# Recognizing a flavodoxin through its helices and strands

The binding site on this flavodoxin from *Emiliania huxleyi* posed a mixed chemical problem. Its strands presented backbone groups in need of hydrogen-bond partners, while its helices set nonpolar patches among charged side chains. A minibinder had to match both kinds of surface with a single chain of 64 residues.

Target sequence: MSDAAEMGAHAAAEEMGCGQSDFSVLRRRARDATVEDVLGSDGYIFCGPENLASASGEMLEFFHRSYYDCFDESEASRLAGRPYGLAIAAGSDGSNAARQLERICRGWRLRAVTDTIVHRNGEPQTASAILRAKTCSEDARERCAELGGLVAATVLL

Starting binder sequence: MTKKEYEDWKFVQKAVRKALLELKKTDPRIAKVKLKKAKPVKYPRLKDDGKDIIHIHPKKKLKV

Computed backbone of the complex, before any changes:
């Protein structure tokens, strides 16, 4: 999911005539991302799994240490209006993780460029289940590429 | 660029072009932008652990 979204952002910039010297795409693991990365960026794509009906512990830890530092002295979000995209990988559901992260992004006053991607990884046990899982994985890859491209395009406009 | 990387690029480029053409139908700002065939882009690759934040920072806005 993250690889496709990252590449999609690069592809959109190139399609729109913006070269790499004028456009930066920086991918960070959630555990390594900083408040400075967030403040210095004009758009975001958050990719992560649902774990135990929640966003991953690493993604939540990033938000716990970053959230409040992104407000000014008047308690207004320094990120207000910046576009974002969200992609969730889940076993059977993913809606709780999506809702958690969407609520946090709303608190930052970010603007979603499209609906959250929720991709479910069913367990293959038969040939038909394996084929369905493979087809869904390719669809998720396509949707994540589109999401990355839409965020990049929105940032550029 | 490896053969796999180029094939990945072609898959992603097709998906993105479809999304941008759809966006052109509804957003007048991009309707005037002439989309170009995107050249493959090399960039530092991070090993995917599934918990990532992608940051986007243009140095310039597009002139539209």
């Amino acid at each position: 999911m993250s690889d496709a979204a990252e590449m999609g952002a690069h592809a959109a910039a190139e399609e729109m005539g913006c070269g790499q010297s004028d456009f930066s795409v920086l991918r960070r693991r959630a555990r390594d991302a900083t408040v400075e990365d967030v403040l210095g960026s004009d758009g975001y794509i958050f990719c992560g799994p649902e774990n135990l009906a929640s966003a991953s512990g690493e993604m939540l830890e990033f938000f716990h240490r970053s959230y409040y530092d992104c407000f000014d002295e008047s308690e207004a979000s320094r990120l207000a209006g910046r576009p974002y995209g969200l992609a969730i990988a889940a076993g059977s559901d993913g809606s709780n993780a999506a809702r958690q992260l969407e609520r946090i992004c709303r608190g930052w006053r970010l603007r979603a460029v499209t609906d959250t991607i929720v991709h479910r990884n069913g367990e293959p046990q038969t040939a038909s289940a394996i084929l369905r899982a493979k087809t869904c994985s390719e669809d998720a890859r396509e949707r994540c590429a589109e999401l990355g491209g839409l965020v990049a395009a929105t940032v550029l406009l | 660029m490896t053969k796999k990387e180029y094939e990945d690029w072609k898959f992603v480029q097709k998906a993105v072009r479809k999304a941008l053409l759809e966006l052109k139908k509804t957003d007048p700002r991009i309707a005037k932008v002439k989309l170009k065939k995107a050249k493959p882009v090399k960039y530092p690759r991070l090993k995917d652990d599934g918990k990532d934040i992608i940051h986007i920072h243009p140095k310039k806005k597009l002139k539209v």

All structures and changes in binding described here were predicted by computation, and none was observed in an experiment.

In the starting model, the binder's first helix lay across two target helices, one bearing Met7 and Glu15 and the other Arg141 and Leu150. A short second helix and a long loop led to a strand, binder residues 52 to 58, which paired with target strands on both sides and ended in a tail. Each trial introduced a mutation into the best design so far.

## The strand, its approach and the first helix

In the first trial, K51E was predicted to leave binding about the same. Binder Lys51, just before the strand, made a backbone hydrogen bond with target Ala30 and rested against Pro49, Ser56 and Glu58. Glutamate preserved the bond but put a negative charge near target Glu58. Neighboring loop contacts also rearranged, perhaps offsetting the repulsion. Lysine was retained.

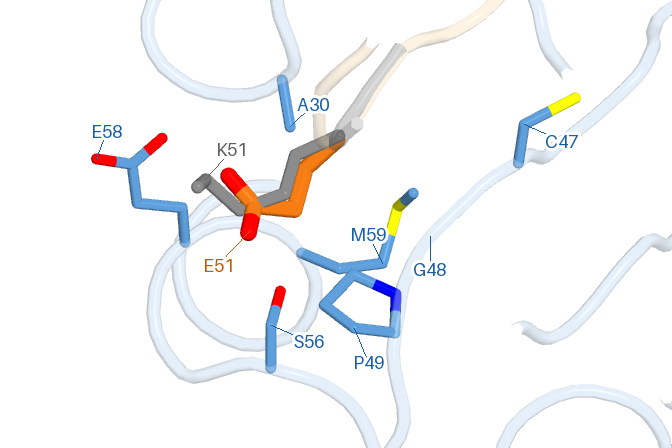
K51E near target Ala30, Pro49, Ser56 and Glu58, with the old side chain in gray, the new one in orange and target residues in blue. Throughout, dashed lines are the polar contacts of just the one model drawn; the description keeps to bonds found in a majority of the models.

I56A, in the strand, was computed to be unfavorable. Binder Ile56 reached a nonpolar pocket lined by target Phe23, Gly43, Val151, Ala152 and Val155. Alanine kept the backbone bonds to target Asp42 and Gly43, but its side chain met only Phe23. The lost packing may have mattered in this particular design, and the mutation was dropped.

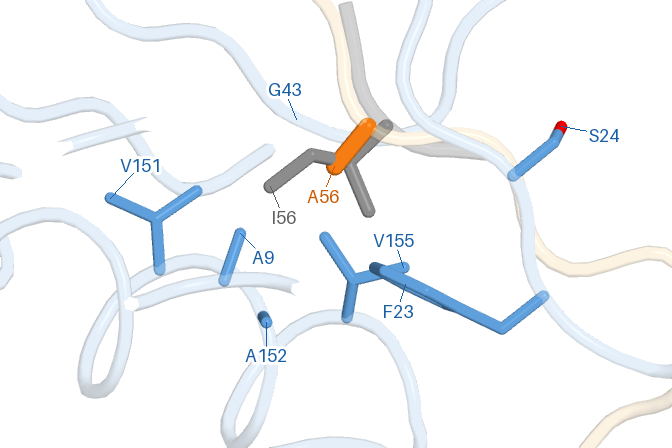
I56A among target Phe23, Gly43, Val151, Ala152 and Val155.

The W9F variant was expected to be a weaker binder and was set aside. From the first helix, binder Trp9 spread its indole over target Met7, His10 and Ala11, whereas phenylalanine found no lasting contact. Aromatic character alone was apparently insufficient, and the reach of the larger ring system probably counted.

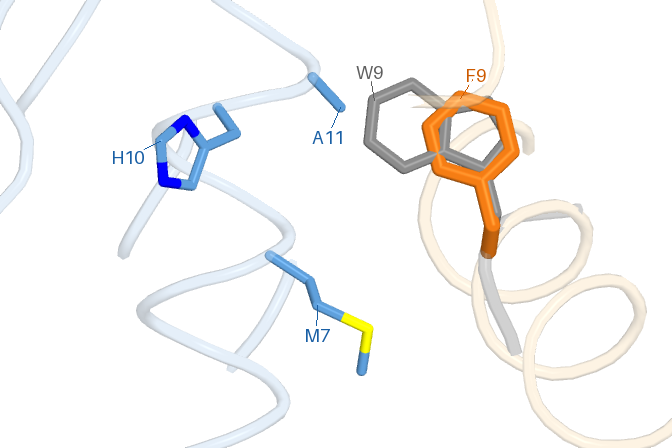
W9F beside target Met7, His10 and Ala11.

I56L was predicted to boost binding, and this variant became the best design so far. Leucine preserved the pocket contacts and backbone bonds of isoleucine and also reached target Val25, while neighboring binder His55 gained contact with target Val38. Because the two side chains are isomers, the benefit may have come from shape, with leucine branching farther from the backbone.

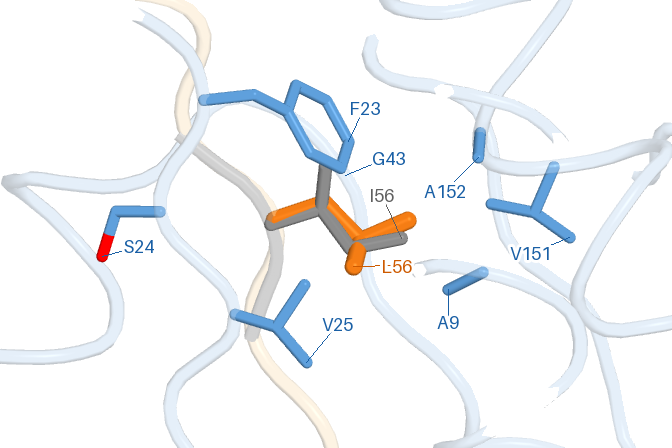
I56L among target Phe23, Val25, Gly43, Val151 and Ala152.

## The long loop and the far end of the strand

A38T, in the long loop, was predicted to diminish binding. Threonine lay against target Glu14 and Glu15 just as alanine had, so the local contacts did not explain the result. Farther away, binder Asp8 and Trp9 lost contact with target Met7, and Trp9 also left target His10. The branched residue may have disturbed the seating of the first helix. Alanine stayed.

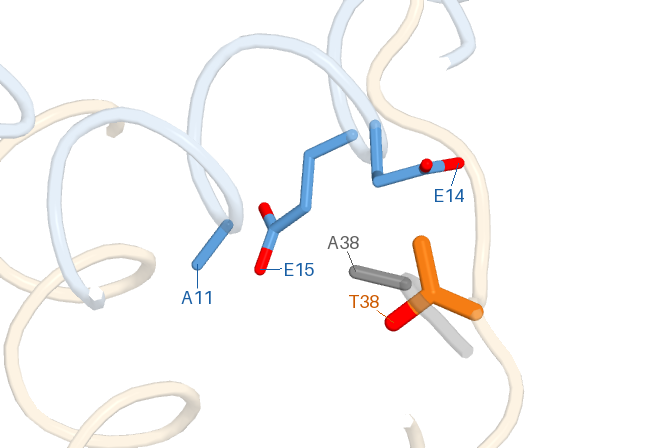
A38T next to target Ala11, Glu14 and Glu15.

The strand mutation H57N was computed to be roughly neutral. Binder His57 paired with the backbone of target Ser24 and hydrogen-bonded to Asp42 and the backbone of Gly40. Asparagine gave up the bond to target Asp42 but added one to Ser24 and touched Ser41. This looked like an even exchange between polar side chains, and it was not adopted.

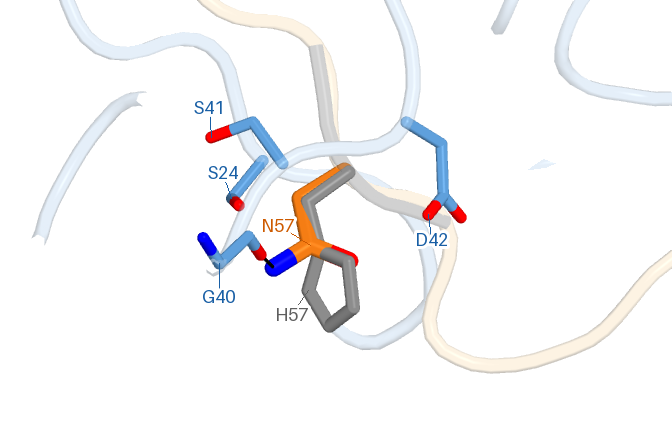
H57N with target Ser24, Gly40, Ser41 and Asp42.

With Y43L, the design was expected to be a weaker binder. Binder Tyr43 leaned from the long loop onto target Glu6 and His10. Leucine kept those partners and added target Met7, but the backbone of adjacent binder Lys42 lost its hydrogen bond to target Gln20. Tyrosine, which was retained, may have positioned the loop better with its flat ring.

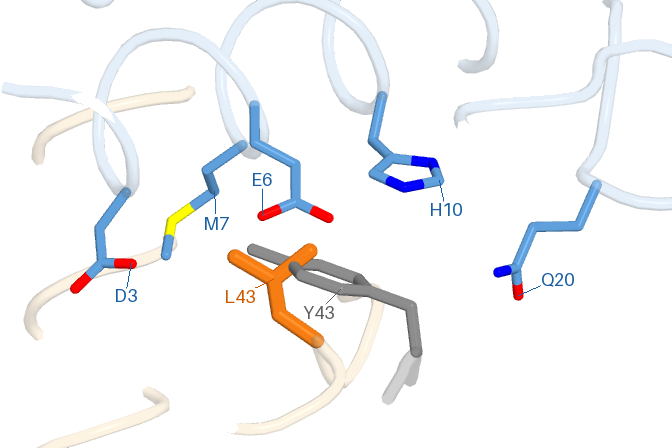
Y43L near target Glu6, Met7, His10 and Gln20.

P58A, at the end of the strand, was computed to be favorable and was carried forward alongside I56L. Binder Pro58 had nestled against target Phe23, Asp42 and Val155. Alanine surrendered that packing and formed a hydrogen bond from its backbone to target Asp42. Proline has no amide hydrogen to donate, so restoring one beside an acceptor plausibly outweighed the loss of the ring.

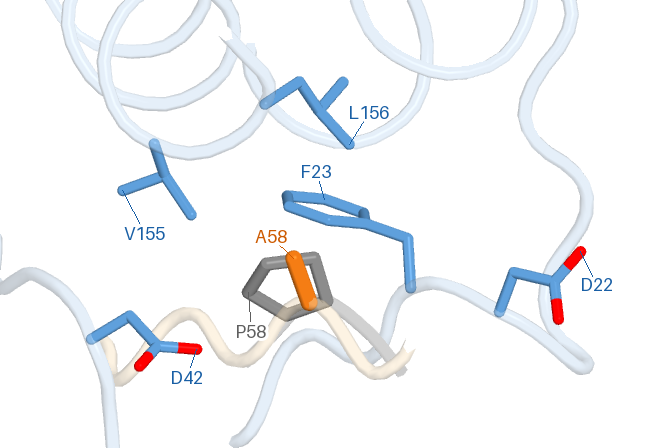
P58A beside target Phe23, Asp42 and Val155.

## The helices, the pocket and the connecting loop

In the second helix, I30M was predicted to boost binding, and it joined I56L+P58A in the best design so far. Methionine touched the same target residues as isoleucine, Met16 and Leu157. Nearby, binder Leu20 shifted from target Glu15 to Met16, while binder Leu62 lost contact with target Cys18. A flexible, unbranched side chain may have let this nonpolar cluster settle more comfortably.

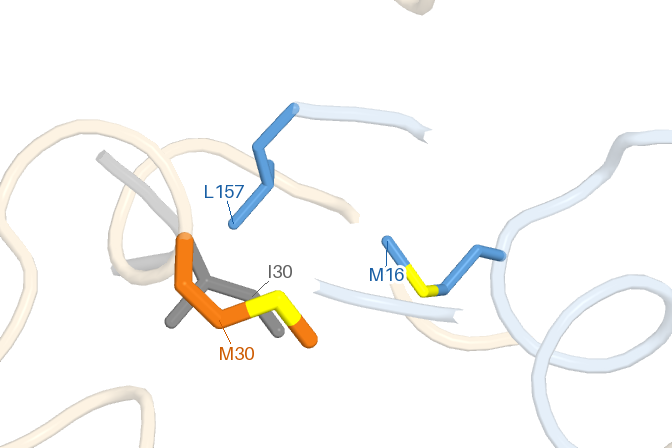
I30M with target Met16 and Leu157.

L56N made little difference to predicted binding. Asparagine held the strand's backbone bonds and still touched target Phe23 and Ala152, but lacked leucine's packing against Val25, Gly43, Val151 and Val155. A polar amide in a nonpolar pocket usually carries a cost, and the contacts did not show why none emerged, although binder Ala58 did gain contact with target Phe23. Leucine remained.

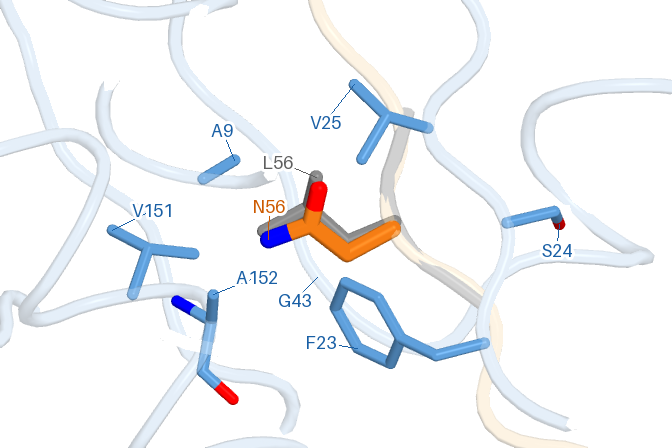
L56N among target Phe23, Val25, Gly43, Val151 and Ala152.

The D8E variant was expected to bind about as well as the best design so far and was not taken further. In the first helix, binder Asp8 touched target Met7 and formed a salt bridge with Arg141. The longer glutamate kept only the Met7 contact, and binder Asp52 lost its salt bridge to target Arg29. Neither ion pair appeared essential, possibly because water competes well for such charges.

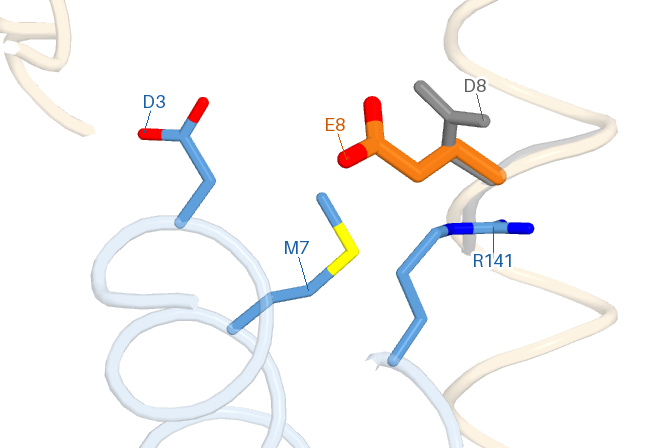
D8E near target Asp3, Met7 and Arg141.

K36H, in the long loop, was computed to be neither favorable nor unfavorable. Histidine maintained lysine's backbone hydrogen bond with target Glu15 but no longer touched Gly17. Binder Leu20 and Ala38 meanwhile made new contacts with target Glu15. The position seemed to act mainly through its backbone, and lysine was kept.

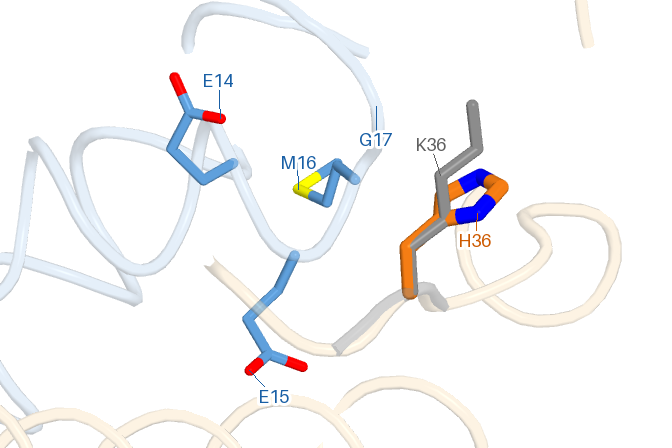
K36H alongside target Glu14, Glu15, Met16 and Gly17.

L56A was predicted to leave binding essentially unchanged, so leucine stayed. Alanine preserved the backbone bonds to target Asp42 and Gly43 while packing shrank to Phe23 alone, much as in the unfavorable I56A trial. The design had since acquired I30M+P58A, which may have reduced its dependence on the pocket, but no trial separated their roles in this. Pocket filling alone could not account for all the results at this position.

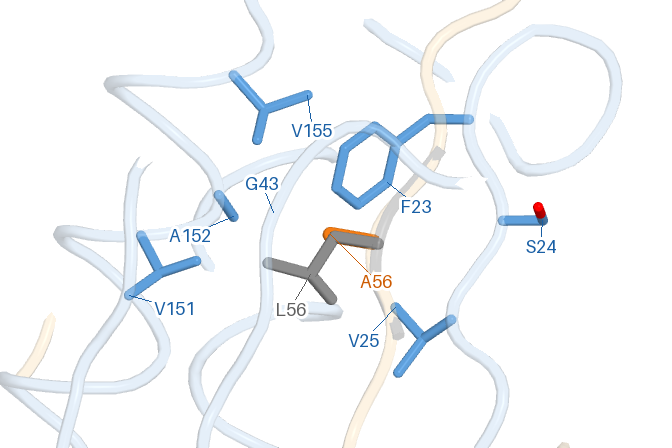
L56A among target Phe23, Val25, Val151, Ala152 and Val155.

## The tail and the backbone pairings

V64A, at the binder's C terminus, was computed to be unfavorable and was discarded. Valine only grazed target Leu157, and alanine had no persistent partner. Elsewhere, binder Leu62 gained contact with target Cys18, and binder Asp52 lost its salt bridge to target Arg29. That bridge had also disappeared in neutral trials, so the contacts offered no clear explanation.

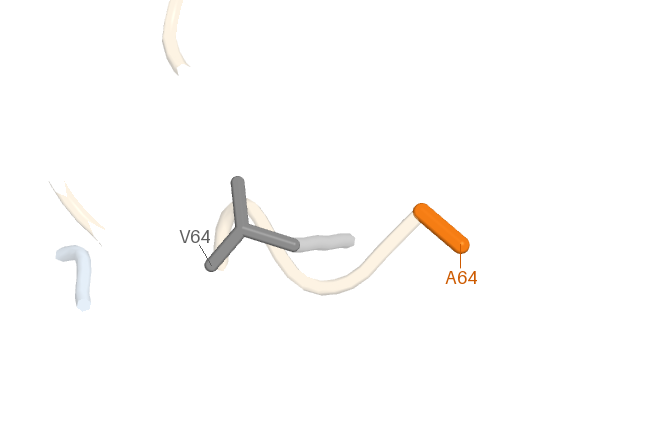
V64A, with the old binder laid onto the new pose and no target residue close enough to be drawn.

The I53P variant was expected to be a far weaker binder. Near the start of the strand, binder Ile53 made a backbone hydrogen bond with target Arg28 and fitted against Phe46, Met59 and Phe62. Proline lost that bond and both aromatic partners, instead pairing with target Ala30 and touching Pro49 and Met59. The binder shifted on the target, losing some first-helix contacts and bringing its own Arg29 near the like charge of target Arg111. Proline's missing amide hydrogen and constrained ring probably disrupted pairing and packing together. Isoleucine was retained.

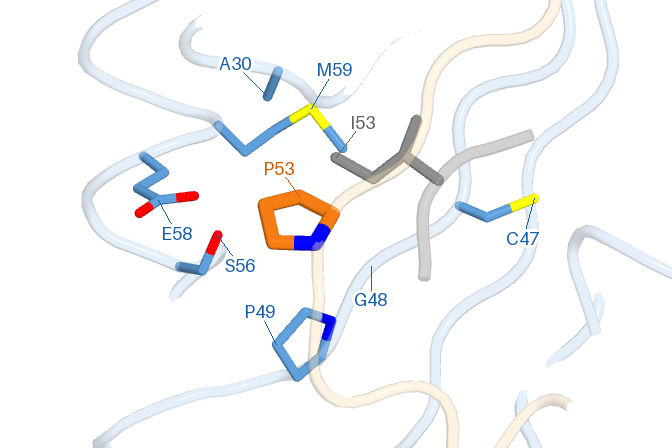
I53P near target Ala30, Pro49 and Met59, with the old binder laid onto the new pose.

K59E, just beyond the strand, was computed to have little effect and was not adopted. Both lysine and glutamate lay against target Asp22 and shared a backbone hydrogen bond with it. Tolerance of a charge reversal beside an acidic residue suggested that the main chain supplied the useful interaction.

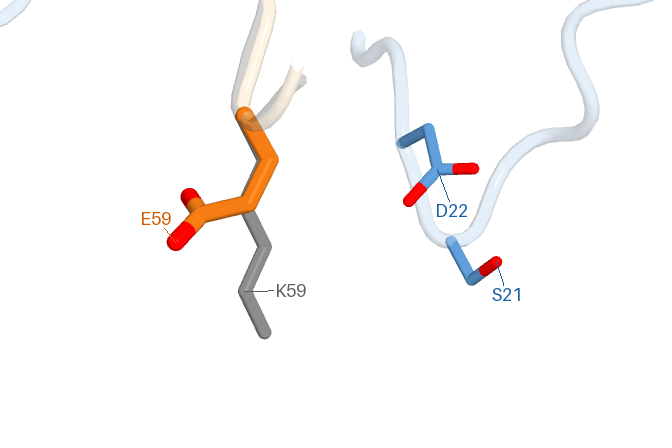
K59E beside target Ser21 and Asp22.

For K36R, the prediction was of about equal binding. Arginine conserved lysine's positive charge, its backbone bond with target Glu15 and its contact with Gly17. The guanidinium group found no additional partner, which fitted the backbone role inferred from histidine at this loop position. Lysine again stayed.

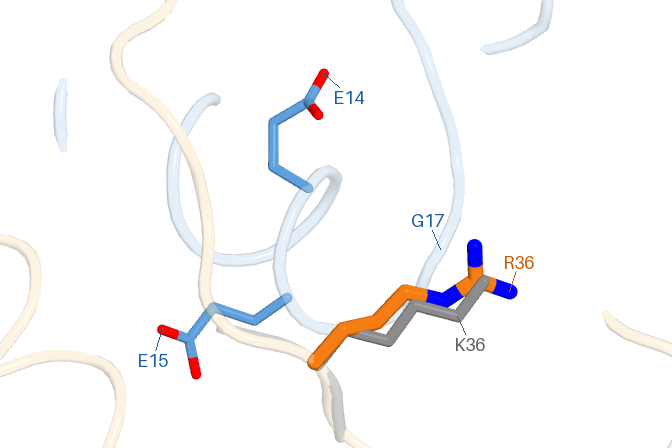
K36R next to target Glu14, Glu15 and Gly17.

## The interface as a whole

The best design overall carried I30M+I56L+P58A and was expected to be a far stronger binder than the starting design. Its interface was modelled with confidence.

Final binder sequence: MTKKEYEDWKFVQKAVRKALLELKKTDPRMAKVKLKKAKPVKYPRLKDDGKDIIHLHAKKKLKV

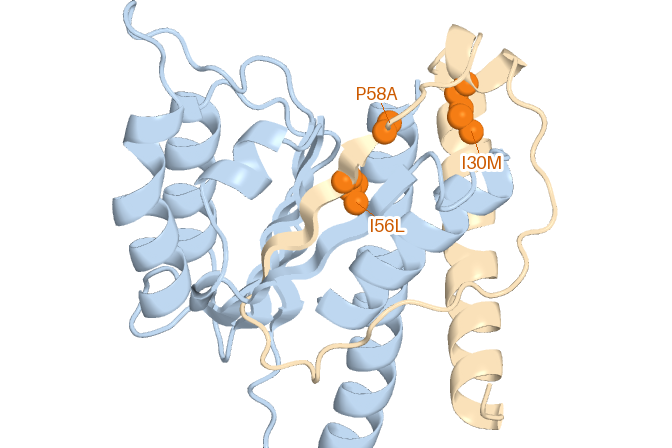
The whole final complex, with the target in pale blue, the binder in pale orange and the side chains changed by I30M+I56L+P58A as orange spheres.

The predictions favored a binder strand, residues 52 to 58, whose backbone was free to pair with the target on both sides. Binder position 53 suited nonpolar isoleucine against target Phe46, Met59 and Phe62, and position 58 suited alanine, with an amide hydrogen available to target Asp42. Leucine was preferred to isoleucine at binder position 56, although alanine and asparagine did about as well as leucine once I30M+P58A were present.

On the target's helices, the predictions favored the broad rings of binder Trp9 and Tyr43 near target His10, a small residue at binder position 38, and flexible methionine at binder position 30 against target Met16 and Leu157. Binder positions 8, 36, 51, 57 and 59 tolerated the polar or charged replacements tried, without predicted gain. The changes to avoid were a smaller ring at position 9, leucine at 43, threonine at 38, a shortened side chain at 64 for reasons that remained unclear, and proline at either strand position examined, above all 53.